The site on this target, a HicA family toxin of a type II toxin-antitoxin system from Betaproteobacteria, posed a problem of mixed chemistry. Hydrophobic side chains on its helices lay among charged residues and polar loops, so the binder, an antibody Fv, had to cover greasy surface without stranding the polar groups beside it. Every structure and outcome here came from computational prediction, and none was measured in an assay.

Target sequence: MSKKDKLLLRLIGPPAPKDFPWSDLLTVMGHCGFVHRCSGGSHFTFEHHSGFRFTVSRTHPGGILKAYQVRDVLEALTMVGALNGEERNG

Starting design: VH: QVQLQQPGAELVKPGTSMKLSCKASGYTFTSHLMHWVKQRPGQGLEWIGMINPKNGFTKYNENFKSKATLTVDKSSSTAYMQFSSLTSEDSAVYYCVRDGESDTGSFNILGYWGQGTTLTVSS VL: DIVLTQSPASLAVSLGQRATISCRASESLILLLLILLHWYQQKPGQPPKLLIFRASTLQSGIPVRFSGSGSRTDFTLTINPVEADDVATYYCHQTYKFPRTFGSGTKLEIK

Modelled complex:
């Protein structure tokens, strides 16, 4: 199991992580098929290759995800099927 | 406490369209996905799809894409499922289901169910 | 679509005895280390109620006499001891793939 897979499992929980670093989020989102763009130094737009988009704001450089941000990310991963086995056989 | 209020019964004629409602209370409506599930009398359960109330994004079971449209009204904390062109095969109980086993729980868990609306489509 | 085959279709058990309900999936339900199989109880005239999620985790408020086990494709719901309140139909449910699917159900009765 890769380091990226372990980060994804930690993000999923339970329990939901209280100390998930922003840099690890960028790694997990790339692993799950998202690219990101940042505006204003803190507003990240994530776009999945399916066309799904959402925005998450980084509160501090090198910061930790807040609980609602973890949930927003997990909602996005759920909607695009990144938390499924669909990538294995469709 | 999580509550999902659905009308108990609806009687409609074939060929019409209609919208079933699910009014949520006891939690932050925009923080949880809402699912819809069909159950025909004496038969199993079918997942119809889900909607993210925060932004309206939906995912459907392909078998229901042409039959059902999921929407929400954030101001009233209400989820809707609209049917197109009803037939007798649409007669069933329809449940709305809030995602998560708790308010801080995991995704992809059909945690809290409405009481269901019994839809009867007859001429 | 993933097919979930439950057995038996119906089951009669004496009060105080053990009930065992099986669910077999048409493919493995393991994603990384997560087992994406869940169990629901439905009494007549009521919606389904979550009993167990991720194969073996007991939902809050569910008695410890309910337990779940299994991995990959073969899963078991165990009720021990069976009580009168357990008369219901039990469903397994998978979230490994879209569309989400349910087993055909197992009806538990007291004999």
């Amino acid at each position: 199991m890769s380091k990226k897979d372990k980060l994804l499992l930690r993000l999923i929980g339970p329990p939901a992580p209280k100390d998930f670093p922003w840099s690890d989020l960028l790694t997990v989102m790339g692993h799950c098929g998202f690219v990101h763009r940042c505006s204003g130094g803190s507003h990240f737009t994530f776009e999945h290759h399916s066309g799904f988009r959402f925005t998450v704001s980084r509160t501090h450089p090198g910061g930790i995800l807040k609980a609602y941000q973890v949930r927003d990310v997990l909602e996005a991963l759920t909607m695009v099927g990144a938390l499924n086995g669909e990538e294995r056989n469709g | 406490q999580v509550q999902l209020q659905q009308p108990g019964a609806e009687l409609v004629k074939p060929g019409t369209s209609m919208k079933l409602s699910c009014k949520a209370s006891g939690y932050t409506f925009t923080s949880h996905l809402m699912h819809w599930v069909k159950q025909r009398p004496g038969q199993g359960l079918e997942w119809i799809g889900m909607i993210n109330p925060k932004n309206g994004f939906t995912k459907y079971n392909e078998n229901f894409k042409s039959k059902a449209t999921l929407t929400v009204d954030k101001s009233s904390s209400t989820a809707y499922m609209q049917f197109s062109s009803l037939t007798s095969e649409d007669s069933a109980v329809y449940y709305c289901v809030r995602d998560g086993e708790s308010d801080t729980g995991s995704f992809n868990i059909l945690g809290y169910w409405g009481q269901g609306t019994t839809l009867t489509v007859s001429s | 679509d993933i097919v979930l085959t439950q057995s038996p279709a119906s089951l009669a058990v004496s009060l105080g005895q053990r009930a065992t309900i099986s669910c077999r999936a048409s493919e493995s339900l393991i994603l990384l280390l997560l087992i994406l199989l869940h169990w629901y109880q439905q009494k007549p005239g009521q919606p389904p109620k979550l009993l167990i999620f991720r194969a073996s985790t007991l939902q809050s408020g569910i008695p410890v006499r309910f337990s779940g086990s299994g991995s990959r494709t073969d899963f078991t719901l165990t009720i021990n001891p069976v009580e009168a309140d357990d008369v219901a139909t039990y469903y397994c449910h998978q979230t490994y793939k879209f569309p989400r699917t349910f087993g055909s159900g197992t009806k538990l009765e007291i004999k």

Residues are numbered sequentially along each chain, not by an antibody convention. At the start, the heavy chain faced the target helix running from R71 to M79, while the light chain met the target's N-terminal helix and the loop around N84. Each variant was built on and compared with the reference, the best design up to that point.

## Light-chain L34H

The light-chain L34H variant was predicted to bind far less strongly than the reference. Light-chain L34, in CDR-L1, had rested against target L9 and I12, but the histidine variant could not be placed on the target with confidence. Those two aliphatic side chains offer a polar imidazole no hydrogen-bond partner, which plausibly explains why leucine suited them better.

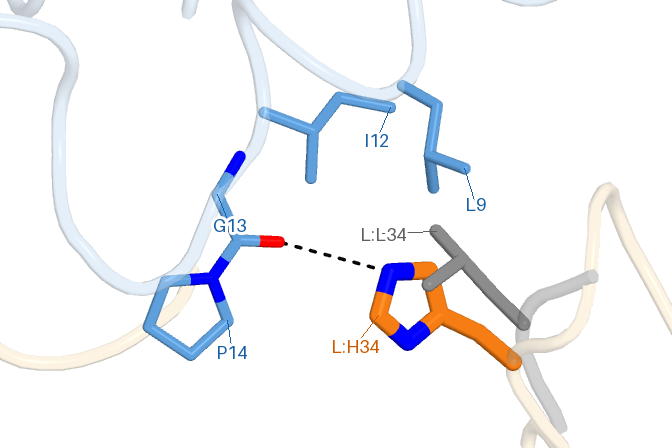
Light-chain L34H beside target L9, I12, G13 and P14, with the old side chain in gray, the new one in orange and target residues in blue. In every panel, a dashed line is a polar contact in that particular model; some don't hold up in repeat predictions, and the text doesn't count them.

## Heavy-chain L33V

Predicted binding under heavy-chain L33V was severely impaired. The leucine, in CDR-H1, had lain against target T78 and M79, and with valine no reliable complex emerged. Valine is just as nonpolar in character but a carbon smaller, so it may have failed to fill the space against the helix. The starting design remained the reference.

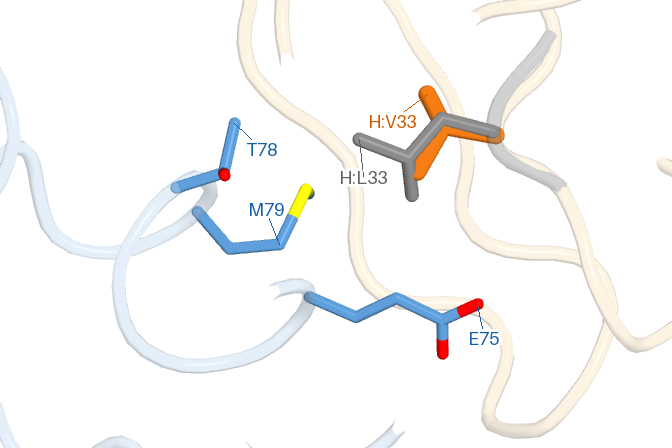
Heavy-chain L33V, with the variant laid onto the earlier design's pose, near target E75, T78 and M79.

## Heavy-chain F57W/T58I

When heavy-chain F57W/T58I was introduced, the computed verdict was essentially no change. In CDR-H2, the phenylalanine had contacted target F52, and the larger tryptophan reached target M79 as well. Position 58 only grazed M79, whether as threonine or isoleucine. Extra hydrophobic bulk here seemed to be tolerated without being rewarded, and the pair was not kept.

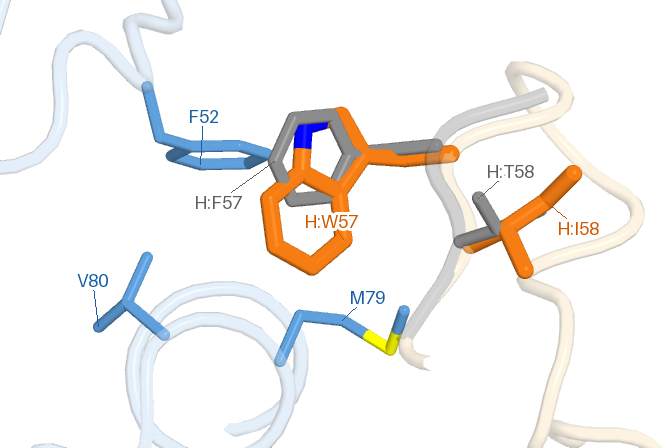
Heavy-chain F57W/T58I beside target F52, M79 and V80.

## Heavy-chain N55R

Heavy-chain N55R strengthened predicted binding. The asparagine, also in CDR-H2, had merely brushed target F52, whereas the long, positively charged arginine formed a salt bridge with target D72. Heavy-chain K54 already paired with target D72 and E75, so the gain probably came from better matching of this acidic stretch of helix. This variant became the reference.

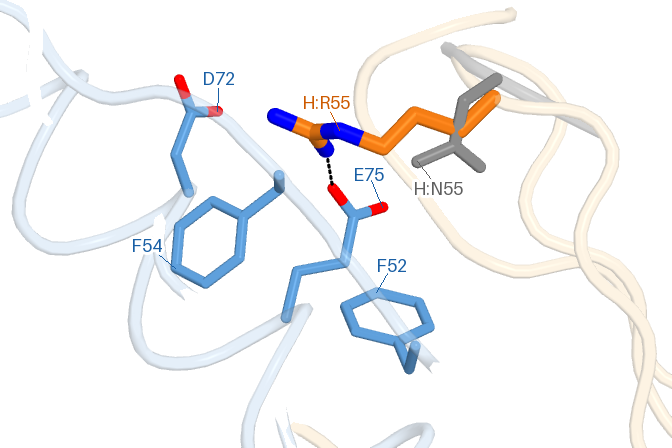
Heavy-chain N55R beside target F52, F54, D72 and E75.

## Heavy-chain L33I

The heavy-chain L33I variant was modelled to bind more strongly than the reference, and replaced it. Leucine and isoleucine both contacted target E75, T78 and M79. Elsewhere, heavy-chain F57 gained contact with target M79 and light-chain L32 with target L8, although the salt bridge from heavy-chain R55 to target D72 dropped out.

Isoleucine keeps leucine's volume but branches nearer the backbone, and may have seated the helix more snugly. Valine branches at the same point and had fared badly, which suggests that this position needed enough size as well as a suitable shape.

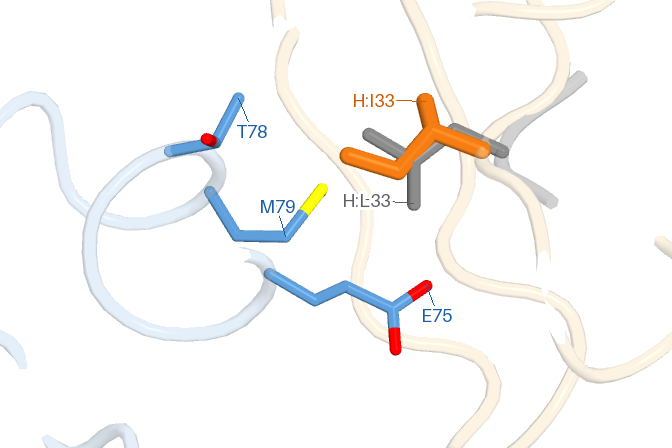
Heavy-chain L33I beside target E75, T78 and M79.

## Light-chain F98Y

Under light-chain F98Y, predicted binding was greatly impaired. The CDR-L3 phenylalanine had touched target G81 and N84, and tyrosine kept only N84. Light-chain L32 also lost target L8, while heavy-chain N52 gained a hydrogen bond to target E75. Tyrosine differs only by a hydroxyl, which may have been hard to accommodate against the loop or costly to bury without a partner.

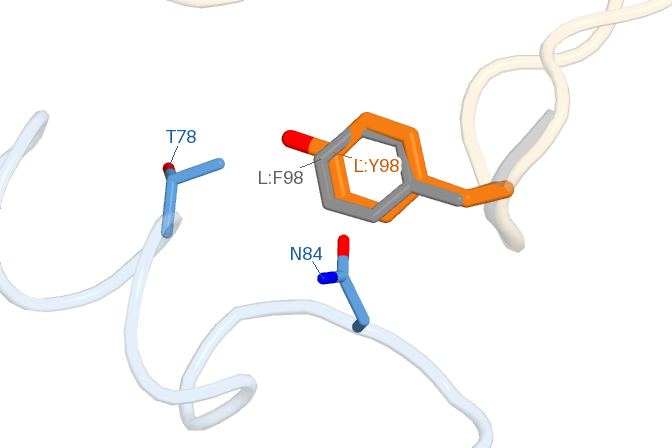
Light-chain F98Y, with the old binder laid onto the new pose, near target T78 and N84.

## Heavy-chain K59L

With heavy-chain K59L, the prediction was a large loss of binding. Both lysine and leucine, at this CDR-H2 position, made only marginal contact with target M79. Across the interface, light-chain F98 lost target G81 and light-chain Y96 gained a hydrogen bond to target N89. These small shifts did not explain so large a drop, and the lysine stayed.

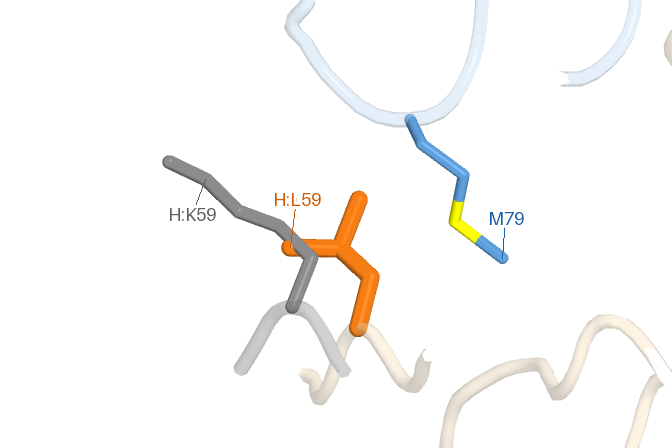
Heavy-chain K59L beside target M79.

## Heavy-chain S106N

Heavy-chain S106N sharply weakened predicted binding. The serine, in CDR-H3, had no consistent contact with the target, while asparagine reached target P14, and light-chain L32 picked up target M1. Contacts were added, so they gave no clear reason for the loss. One possibility is that a small residue helped CDR-H3 hold its shape between heavy-chain G105 and F107, both of which engaged target R71.

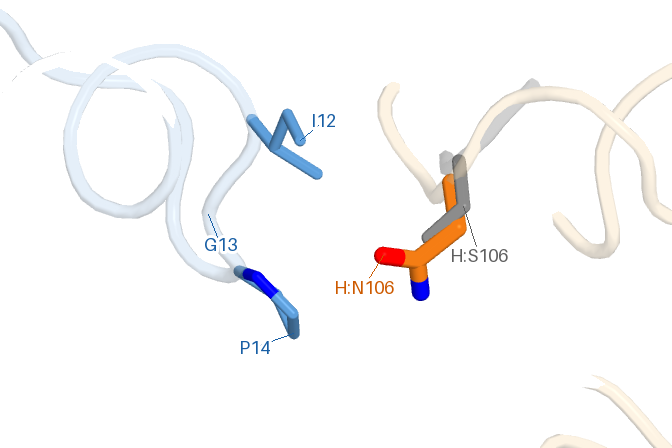
Heavy-chain S106N beside target I12, G13 and P14.

## Heavy-chain S106Y

The heavy-chain S106Y variant was expected to bind less strongly than the reference, though the loss was milder than with asparagine. Where serine had stood clear, tyrosine spread over target I12, G13 and P14, and heavy-chain D103 gained a backbone hydrogen bond to target R71. The ring's broader contact may have partly repaid a cost of replacing serine, but bulk alone could not account for both results. Serine was retained.

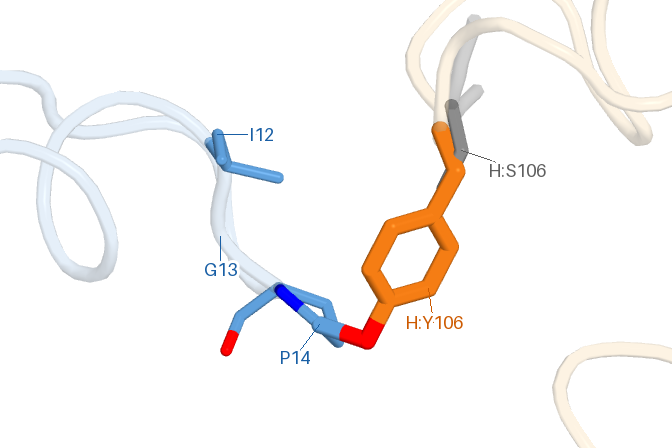
Heavy-chain S106Y beside target I12, G13 and P14.

## Heavy-chain F57M

Computed binding under heavy-chain F57M was roughly preserved. Methionine touched target F52 and M79, just as phenylalanine had, and light-chain L32 gained target M1. A flexible side chain could evidently stand in for the ring, suggesting that aromatic character mattered little here. The reference did not change.

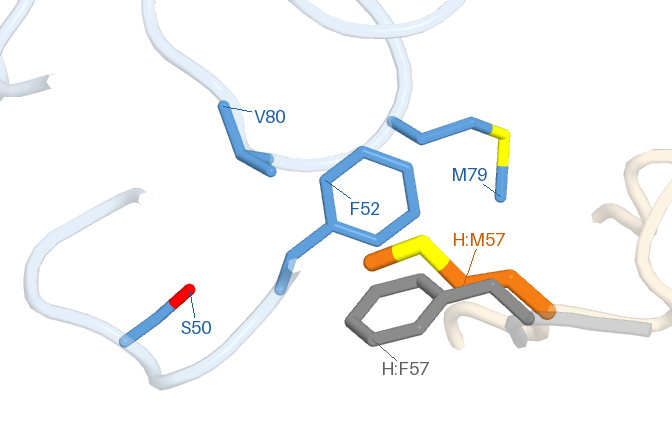
Heavy-chain F57M beside target S50, F52, M79 and V80.

## Light-chain L32M/Y96L

When light-chain L32M/Y96L was introduced, the predicted result was severe impairment. Light-chain L32 had sat against target D5, L8 and L9, while light-chain Y96 had lain against target G85 and shared a backbone-to-backbone hydrogen bond with it. The variant yielded no trustworthy arrangement on the target. Methionine is more flexible than leucine, and leucine lacks tyrosine's flat face, so either substitution might have loosened its patch. Their effects could not be separated.

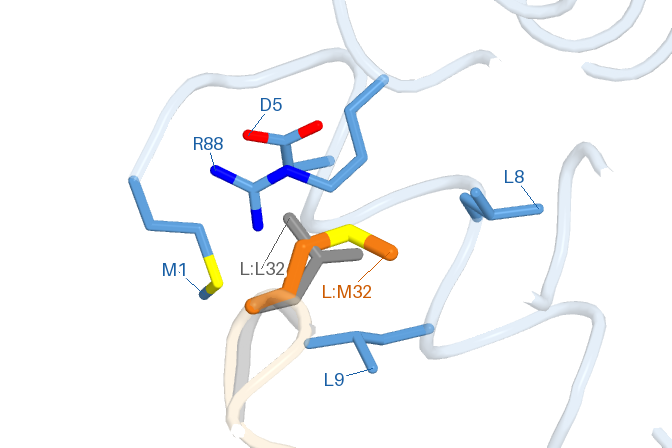
Light-chain L32M beside target M1, D5, L8, L9 and R88.

## Light-chain R100M

Light-chain R100M greatly weakened modelled binding. The CDR-L3 arginine had formed a hydrogen bond with target N84, whereas methionine, whose side chain cannot donate one, made no lasting target contact. Losing that bond may have contributed, as may the loss of a positive charge facing an acid-rich part of the target. Arginine stayed in place.

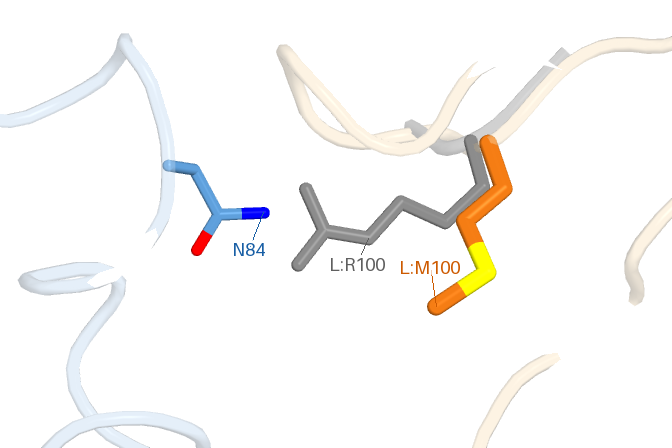
Light-chain R100M beside target N84.

## Heavy-chain F107E/light-chain K97R

The variant carrying heavy-chain F107E/light-chain K97R was predicted to bind much less strongly than the reference. Heavy-chain F107 had covered target R71, L74, E75 and T78. Glutamate formed a salt bridge with R71 and still touched L74 and E75, but it lost T78 and brought its negative charge close to that of E75. Light-chain R97 kept the lysine's contact with target E86 and added a salt bridge to it. Heavy-chain H32 gained a backbone hydrogen bond to target E75, and light-chain L32 lost target L8.

The new salt bridges did not rescue the design. Lost hydrophobic cover and charge repulsion at heavy-chain position 107 were the likelier causes, though neither substitution was tried alone.

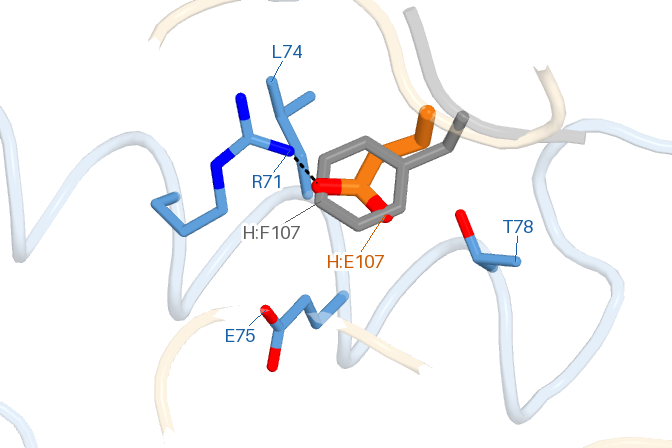
Heavy-chain F107E beside target R71, L74, E75 and T78.

## Heavy-chain F57N/light-chain L31F

Predicted binding under heavy-chain F57N/light-chain L31F was improved, and the variant became the reference. Heavy-chain N57 kept contact with target F52 but gave up M79. Light-chain F31, in CDR-L1, kept the leucine's contacts with target L83 and N84 but not R88.

The surroundings shifted too. Heavy-chain K54 gained a salt bridge with target E75, light-chain L36 met target N84, and light-chain F98 gained a backbone hydrogen bond to target E86. Meanwhile, light-chain F98 and R100 lost their interactions with N84, so the arginine's hydrogen bond was apparently dispensable in this arrangement. The new ring may have reseated the target loop, but neither substitution could be credited alone.

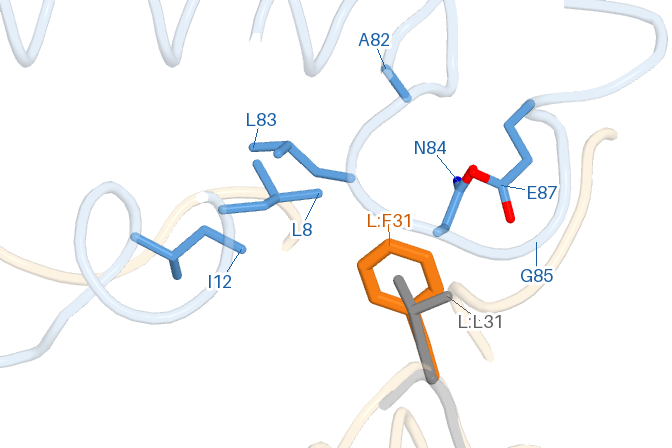
Light-chain L31F beside target L8, I12, A82, L83, N84, G85 and E87.

## Heavy-chain I33E/light-chain F31V

With heavy-chain I33E/light-chain F31V, the computed verdict was a large impairment. Heavy-chain I33 had contacted target E75, T78 and M79, and light-chain F31 target L83 and N84, but the variant's position on the target was left uncertain. Glutamate would put a negative charge on a largely nonpolar patch next to E75, and valine would cover less of L83. Either or both could have caused the loss, and the pair was discarded.

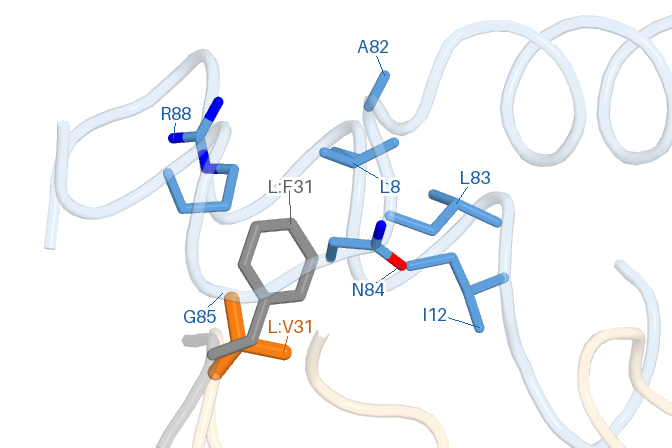
Light-chain F31V beside target L8, I12, A82, L83, N84, G85 and R88.

## The resulting design and its lessons

The best design overall carried heavy-chain L33I/N55R/F57N and light-chain L31F. It was predicted to bind far more strongly than the starting design, with a confidently modelled interface in which heavy-chain R55 again paired with target D72 and also lay against target F52 and F54.

Final design: VH: QVQLQQPGAELVKPGTSMKLSCKASGYTFTSHIMHWVKQRPGQGLEWIGMINPKRGNTKYNENFKSKATLTVDKSSSTAYMQFSSLTSEDSAVYYCVRDGESDTGSFNILGYWGQGTTLTVSS VL: DIVLTQSPASLAVSLGQRATISCRASESLIFLLLILLHWYQQKPGQPPKLLIFRASTLQSGIPVRFSGSGSRTDFTLTINPVEADDVATYYCHQTYKFPRTFGSGTKLEIK

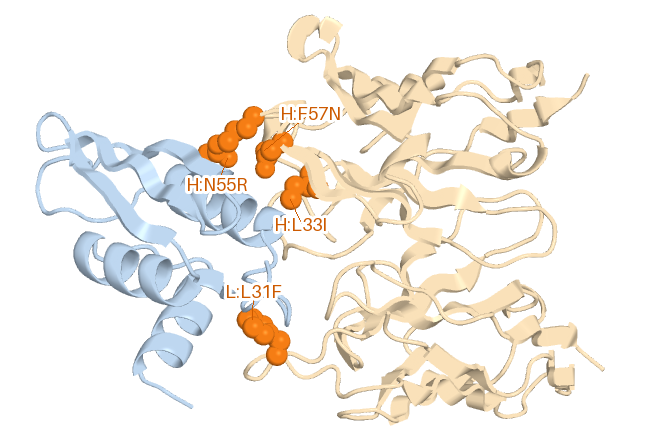
The whole final complex, with the target in pale blue, the binder in pale orange and the side chains that differ from the start as orange spheres.

On the target's R71 to M79 helix, the predictions favored hydrophobic cover flanked by positive charge. That meant isoleucine at heavy-chain 33 against T78 and M79, phenylalanine at heavy-chain 107 across R71 to T78, and heavy-chain K54 and R55 facing D72 and E75. On the target's N-terminal helix they favored the leucines at light-chain 32 to 34, with the clearest evidence at 34. Along the target loop from G81 to E86, the preferred design used light-chain F31, Y96 and F98, combining aromatic contact with backbone hydrogen bonds.

Heavy-chain 57 was permissive, whereas heavy-chain K59 and S106 and light-chain R100 were best left alone despite having little or no direct contact in the final model. The predictions argued against shrinking a hydrophobic anchor, adding polar groups at light-chain 34 or 98 and, less certainly, placing an acid near target E75. Extra contacts or salt bridges were not enough on their own to improve predicted binding.